# Mutating a minibinder against YdaF

The target was the putative ribosomal N-acetyltransferase YdaF from *Aneurinibacillus soli*.

Target sequence: MLKETSELVGSCGYNNWIKEEGHRGEIGYDLGKEYWGQGIAAEVLEAMLDYGFTEMKLNRVEALVEPENIASIKMLKRIGFQKEGLLRDYQFVKGKFIDLEMHSLLKRDRMIQDTK

Starting binder sequence: SVIRRFFDRFRRALREAGLDLDDEVTVNTYRDGILARFELAPGDQFRVTIYRLRDPAARRVERLTLRRRR

Predicted starting complex, target first:
Amino acid sequence: MLKETSELVGSCGYNNWIKEEGHRGEIGYDLGKEYWGQGIAAEVLEAMLDYGFTEMKLNRVEALVEPENIASIKMLKRIGFQKEGLLRDYQFVKGKFIDLEMHSLLKRDRMIQDTK
Amino acid sequence: SVIRRFFDRFRRALREAGLDLDDEVTVNTYRDGILARFELAPGDQFRVTIYRLRDPAARRVERLTLRRRR
Repeated sequence: MLKETSELVGSCGYNNWIKEEGHRGEIGYDLGKEYWGQGIAAEVLEAMLDYGFTEMKLNRVEALVEPENIASIKMLKRIGFQKEGLLRDYQFVKGKFIDLEMHSLLKRDRMIQDTK
Repeated sequence: SVIRRFFDRFRRALREAGLDLDDEVTVNTYRDGILARFELAPGDQFRVTIYRLRDPAARRVERLTLRRRR
């Protein structure tokens, strides 16, 4: 986990990229809680979103989050994601099926924000 | 915004190398004690991983490493 010369802060990436039939991607992130006060988590997510909507030509970005992850949901809403609904038994984890909430962000919402 | 500067460098590095998002490439870029590793897999995944350097004196080191898969 920690290396002698560096400390992992977190990661962010697109896990499922649908090109010509959808122009959408599923964004995932794992950002350490001890770095929330530094603003790095939001900066990484914002930059990855901008890259997705520009360089990757995405129209829609999806985030799947456990309903109990209030911190993540708050961050997604602050950035501009909108909750679309609950996906029942969407993921199999540790021998159990769990629900995930679908949150989304569209290119047109970001482009309006970028031109303000 | 240090993070956005890393993305600008990544974008520029790909353009200058004649590479695009279909290429398999890893780019490491450093600034102000932060390492950002950008990884492109063919067509399906793009990930950035952020590390903080233990030695603050390395924060002014700026390095670009680009590796292309065959």

All structures and outcomes were computed rather than measured, with each effect judged by comparing predicted interfaces.

## Round 1

I50M and Y51W changed the binder's third strand, where I50 paired with the backbone of target V9 and G10, and Y51 lay against target S6, E7 and L8. Predicted affinity was essentially unchanged, and neither mutation was kept. The larger side chains also reached target V44 and L2, but packing lost by binder R52 and R54 may have offset this.

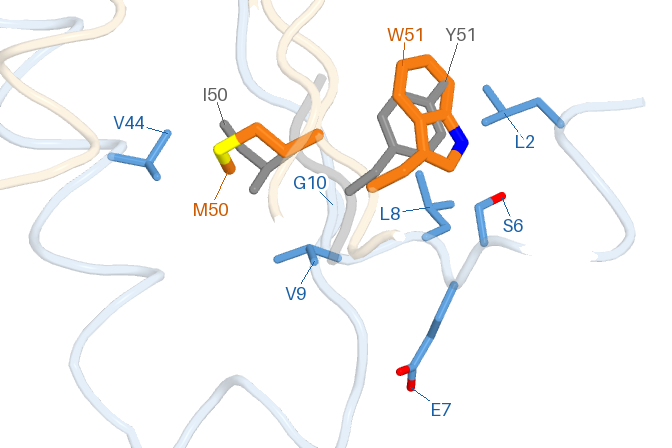
I50M and Y51W near target L2, L8, V9 and V44, with old side chains gray, new ones orange and target residues blue. Each close-up shows one of several predicted models, with close polar atoms joined by dashes; some don't hold up in repeat predictions, and the text doesn't count them.

## Round 2

R4S, G43A and R52K came next. Binder R4, in the first helix, formed a salt bridge with target D50, loop residue G43 had no lasting contact, and strand residue R52 engaged target E7 and Y35. The variant was predicted to bind about as well and was not adopted. The D50 and E7 salt bridges and the Y35 contacts disappeared, suggesting they were dispensable.

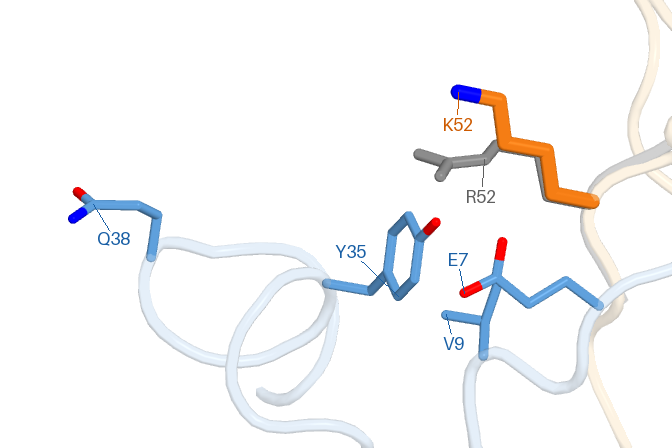
R52K beside target E7, V9, Y35 and Q38.

## Round 3

F10W enlarged a first-helix residue resting on target Y51, while R52L replaced the arginine contacting target E7 and Y35. The pair was computed to be unfavorable. W10 added a hydrogen bond to target Y51, and L52 kept only its backbone pairing. Since K52 had shed the same contacts harmlessly, tryptophan's bulk was a plausible but unproven cause.

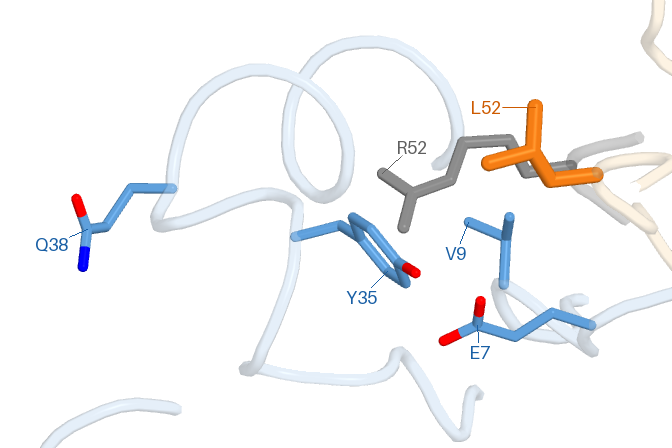
R52L beside target E7, V9, Y35 and Q38.

## Round 4

F10H and L21K altered two binder residues touching target Y51, with loop residue L21 also meeting target W17, E55 and M56. Predicted affinity fell sharply. No reliable binding arrangement emerged, perhaps because two polar side chains suited this largely hydrophobic patch poorly.

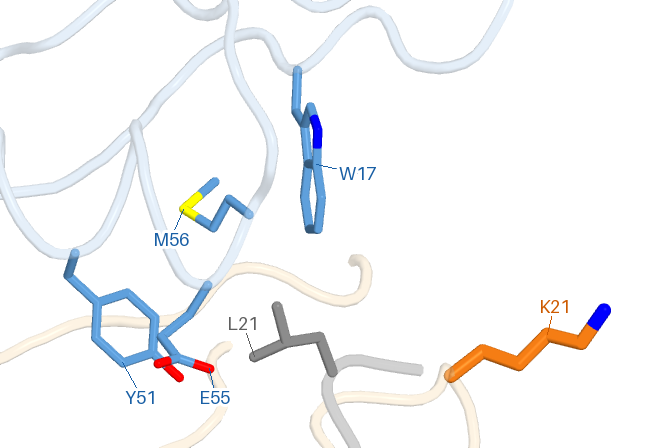
L21K overlaid on the earlier design's pose, near target W17, Y51, E55 and M56.

## Round 5

D44R and F46L changed the third strand, where D44 grazed target Y14 and W17, and F46 nestled against target M48 and Y51. This design was predicted to bind better and became the running best.

L46 preserved that packing and the backbone pairing with target Y14, while R44's backbone formed a hydrogen bond to target Y51. Binder L21 lost contacts, and D22 lost its salt bridge to target K19. The smaller leucine may have let the strand settle more comfortably, although neither mutation was tested alone.

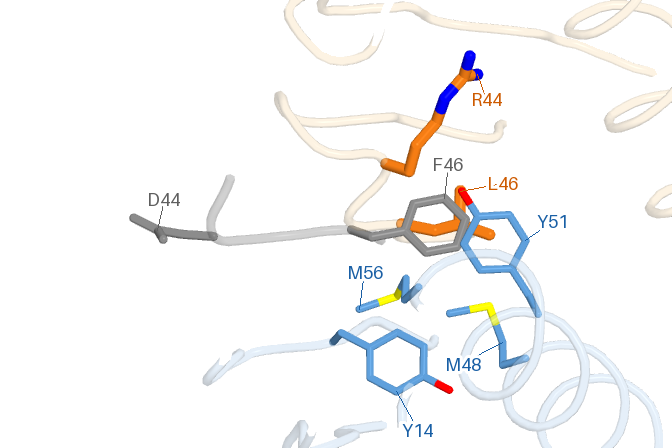
F46L and D44R with target Y14, M48, Y51 and M56.

## Round 6

F7M replaced a first-helix ring lying on target A47 and M48, and T49N changed a strand residue touching target S11. The combination was computed to be strongly unfavorable, and the binder could not be placed with confidence. Methionine lacks the rigid ring, and asparagine favors strands less than threonine, so either could have contributed.

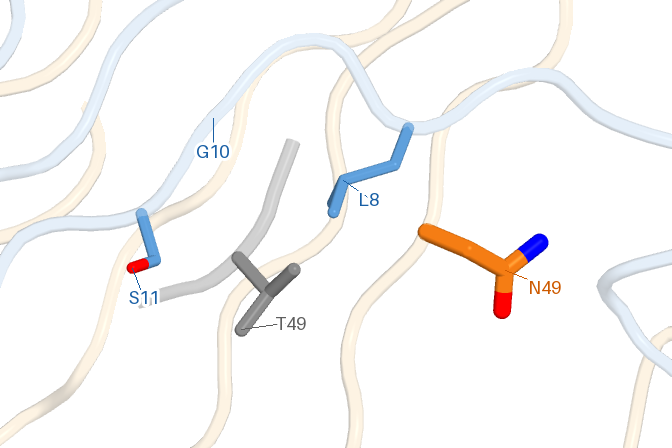
T49N overlaid on the earlier design's pose, near target L8, G10 and S11.

## Round 7

L21P and E62D in binder loops accompanied A58L in the second helix, all at positions then lacking stable target contacts. Predicted affinity rose, and all three joined the running best.

L58 brushed target T5, and binder R54 gained packing and a salt bridge with target E7. An indirect change in loop shape was possible, but the same bridge had appeared in round 1 without net benefit, so the contacts did not fully explain the gain.

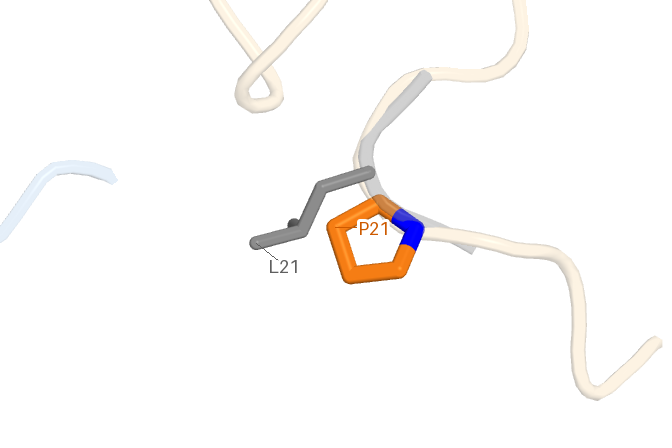
L21P, with no target residue close enough to be drawn.

## Round 8

F7N and L46V changed the binder residues flanking target M48, which also touched target A47 and Y51, respectively. The variant was predicted to bind far worse and had no dependable pose. A small polar residue and a shorter branched one probably covered this hydrophobic surface poorly.

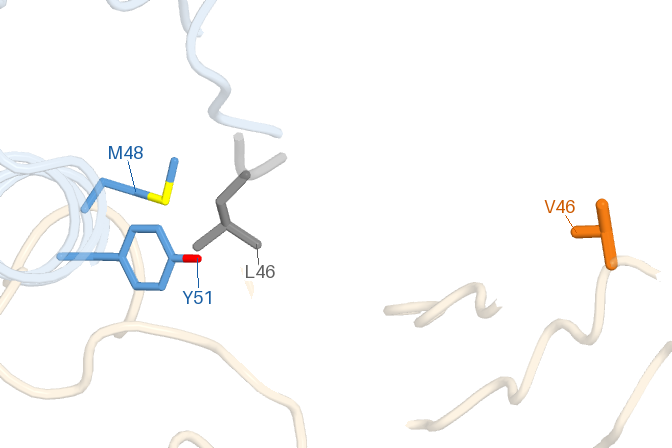
L46V overlaid on the earlier design's pose, beside target M48 and Y51.

## Round 9

I50K replaced the strand residue against target V9, and R54K replaced the loop arginine spanning target T5, S6 and E7. Predicted affinity fell steeply. Both lysines retained their backbone hydrogen bonds, but the salt bridge to E7 vanished. That loss, or placing a charge beside hydrophobic V9, could have been responsible.

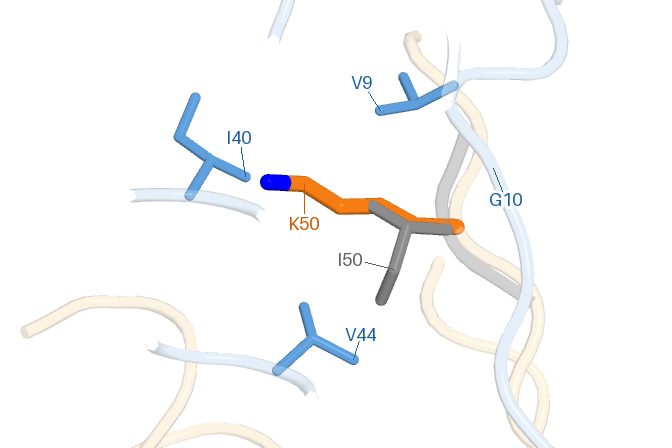
I50K near target V9, G10, I40 and V44.

## Round 10

L19A, L40R and Q45G were combined. Binder L19 had no persistent contact, L40 on the second strand skimmed target Y51, and Q45 on the third touched target W17 and hydrogen-bonded to target Y14's backbone. The set was computed to be unfavorable. G45 kept only glancing contacts, and binder R11, R44 and R54 each lost a polar interaction. Glycine's flexibility may have loosened the strand.

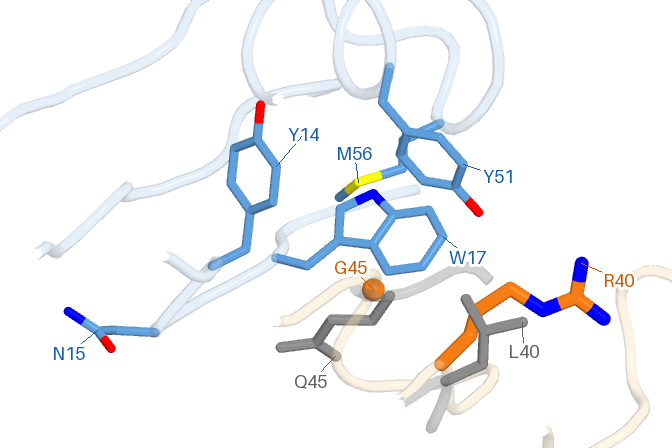
Q45G and L40R near target Y14, W17, Y51 and M56.

## Round 11

G43F and R54E altered binder loops, where G43 lightly touched target W17 and K19, and R54 formed its salt bridge with target E7. This variant was predicted to bind worse. F43 packed against W17 and K19, but E54 put a negative charge near E7, and repulsion likely outweighed the added packing.

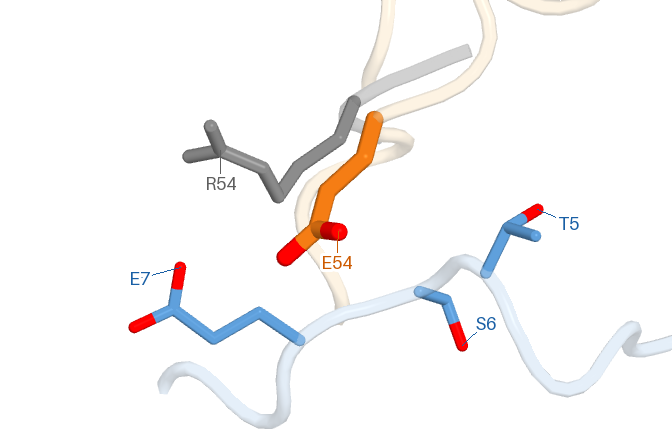
R54E beside target T5, S6 and E7.

## Round 12

F7L and F10L exchanged the first-helix rings covering target A47, M48 and Y51 for leucines. A large fall in predicted affinity followed. L7 reached only A47, and L10 had no consistent contact. Hydrophobicity alone was apparently insufficient without the reach and flat faces of the rings.

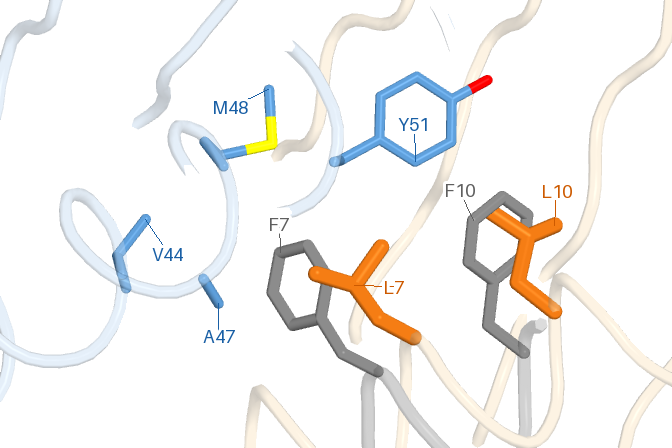
F7L and F10L facing target V44, A47, M48 and Y51.

## Round 13

S1Y, V48E and D55A changed the binder's first residue, which grazed target E43, a strand residue against target C12 and M48, and a loop residue on target T5. Together they were computed to be highly unfavorable, yielding no trustworthy complex. Burying glutamate in valine's hydrophobic site was a likely cost, though it was not isolated.

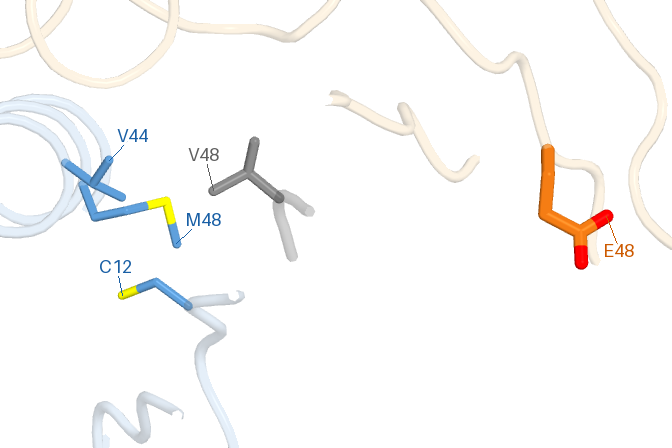
V48E overlaid on the earlier design's pose, near target C12, V44 and M48.

## Round 14

R11F, L35F and D55E were tried together. Binder R11 in the first helix hydrogen-bonded to target T54 and paired with the charge of target E55, while L35 and D55 touched target L2 and T5, respectively. The design was predicted to bind much worse.

The new residues at 35 and 55 kept their contacts. F11 gave up the polar interactions and leaned on target Y51, which binder F10 and R44 no longer engaged, suggesting competition for that tyrosine.

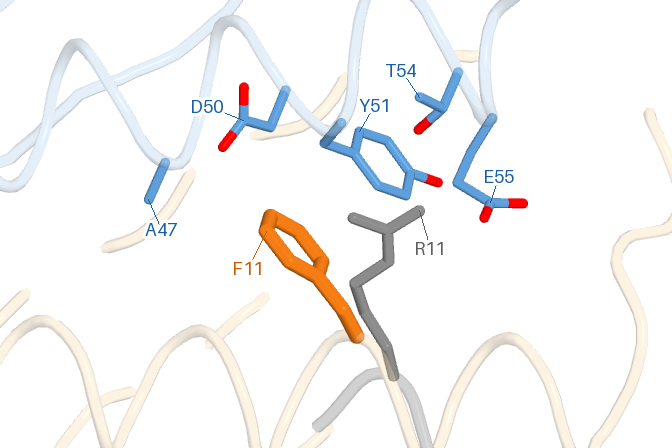
R11F near target D50, Y51, T54 and E55.

## Round 15

F10H, G43A and L46M revisited binder F10 and L46, both against target Y51, and G43, near target W17 and K19. Predicted affinity fell a long way, and the binder's placement was uncertain. Round 4 had also included F10H and ended similarly, which cast suspicion on the more polar ring without clearing the other mutations.

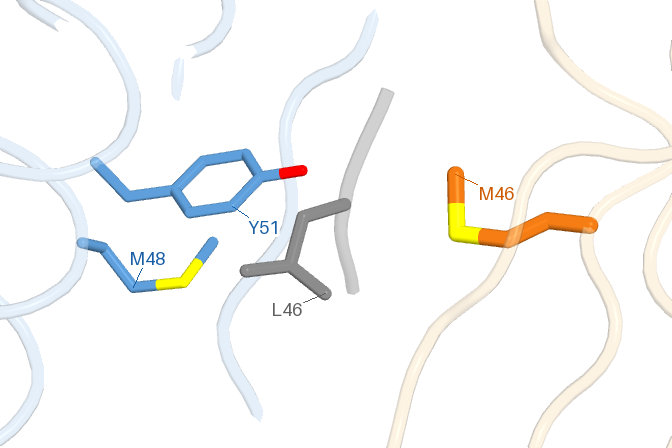
L46M overlaid on the earlier design's pose, beside target M48 and Y51.

## Round 16

F7R and V48A replaced binder residues that both touched target M48, along with target A47 and C12, respectively. The pair was computed to be very unfavorable. R7 formed salt bridges with target E46 and D114 but approached positively charged target R110, while A48 kept only its backbone pairing. The new bridges apparently could not replace the hydrophobic packing.

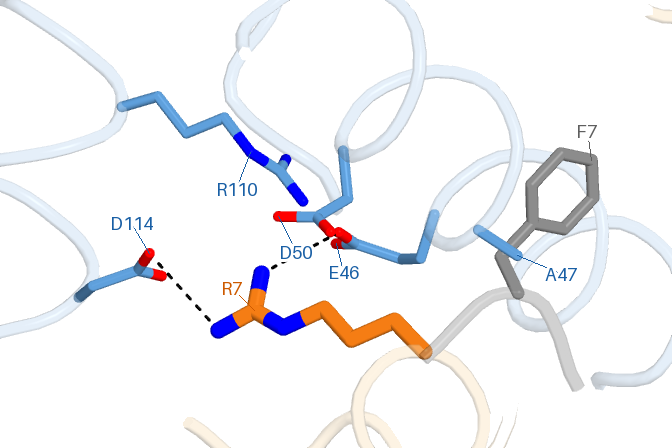
F7R near target E46, A47, R110 and D114, with the old binder overlaid on the new pose.

## Round 17

R44W changed the strand residue whose backbone bonded to target Y51, and L58V shortened the helix residue brushing target T5. Predicted affinity fell. W44 kept the hydrogen bond and V58 lost its faint contact, small differences that left the result largely unexplained.

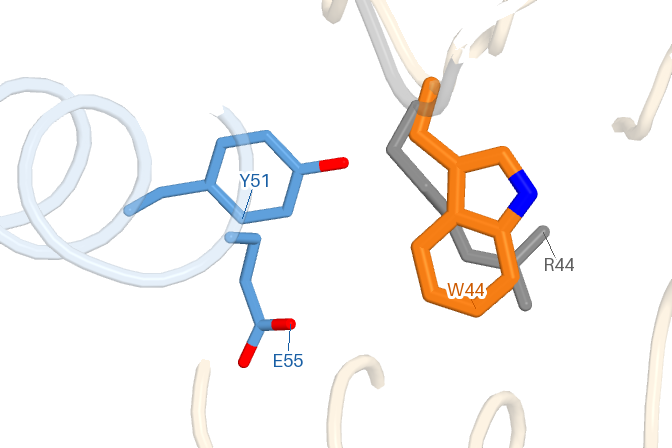
R44W beside target Y51 and E55.

## What the predictions favored

The overall best design carried D44R and F46L from round 5, plus L21P, A58L and E62D from round 7. It was predicted to bind far better than the start, with a confidently modelled interface.

Final binder sequence: SVIRRFFDRFRRALREAGLDPDDEVTVNTYRDGILARFELAPGRQLRVTIYRLRDPALRRVDRLTLRRRR

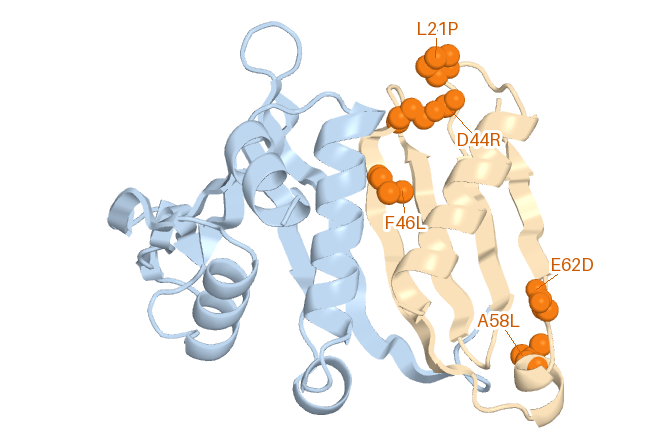
The final complex, with the target pale blue, the binder pale orange and side chains that differ from the start as orange spheres.

The predictions favored a binder strand whose backbone, at positions 46, 48, 50 and 52, paired with the target strand running from E7 to Y14. Hydrophobic side chains suited binder positions 46, 48 and 50, and phenylalanines at 7 and 10 covered target A47, M48 and Y51. At the edges, the preferred design placed arginines at 11 and 54 opposite target E55 and E7, and kept binder R44 and Q45 at the start of the strand.

Because mutations always came in groups, these preferences were inferences. The predictions argued against smaller or polar residues at binder positions 7 and 10, charges at 48 and 50, glycine at 45, an aromatic ring at 11 and an acid at 54. They favored preserving the hydrophobic center over adding contacts around it.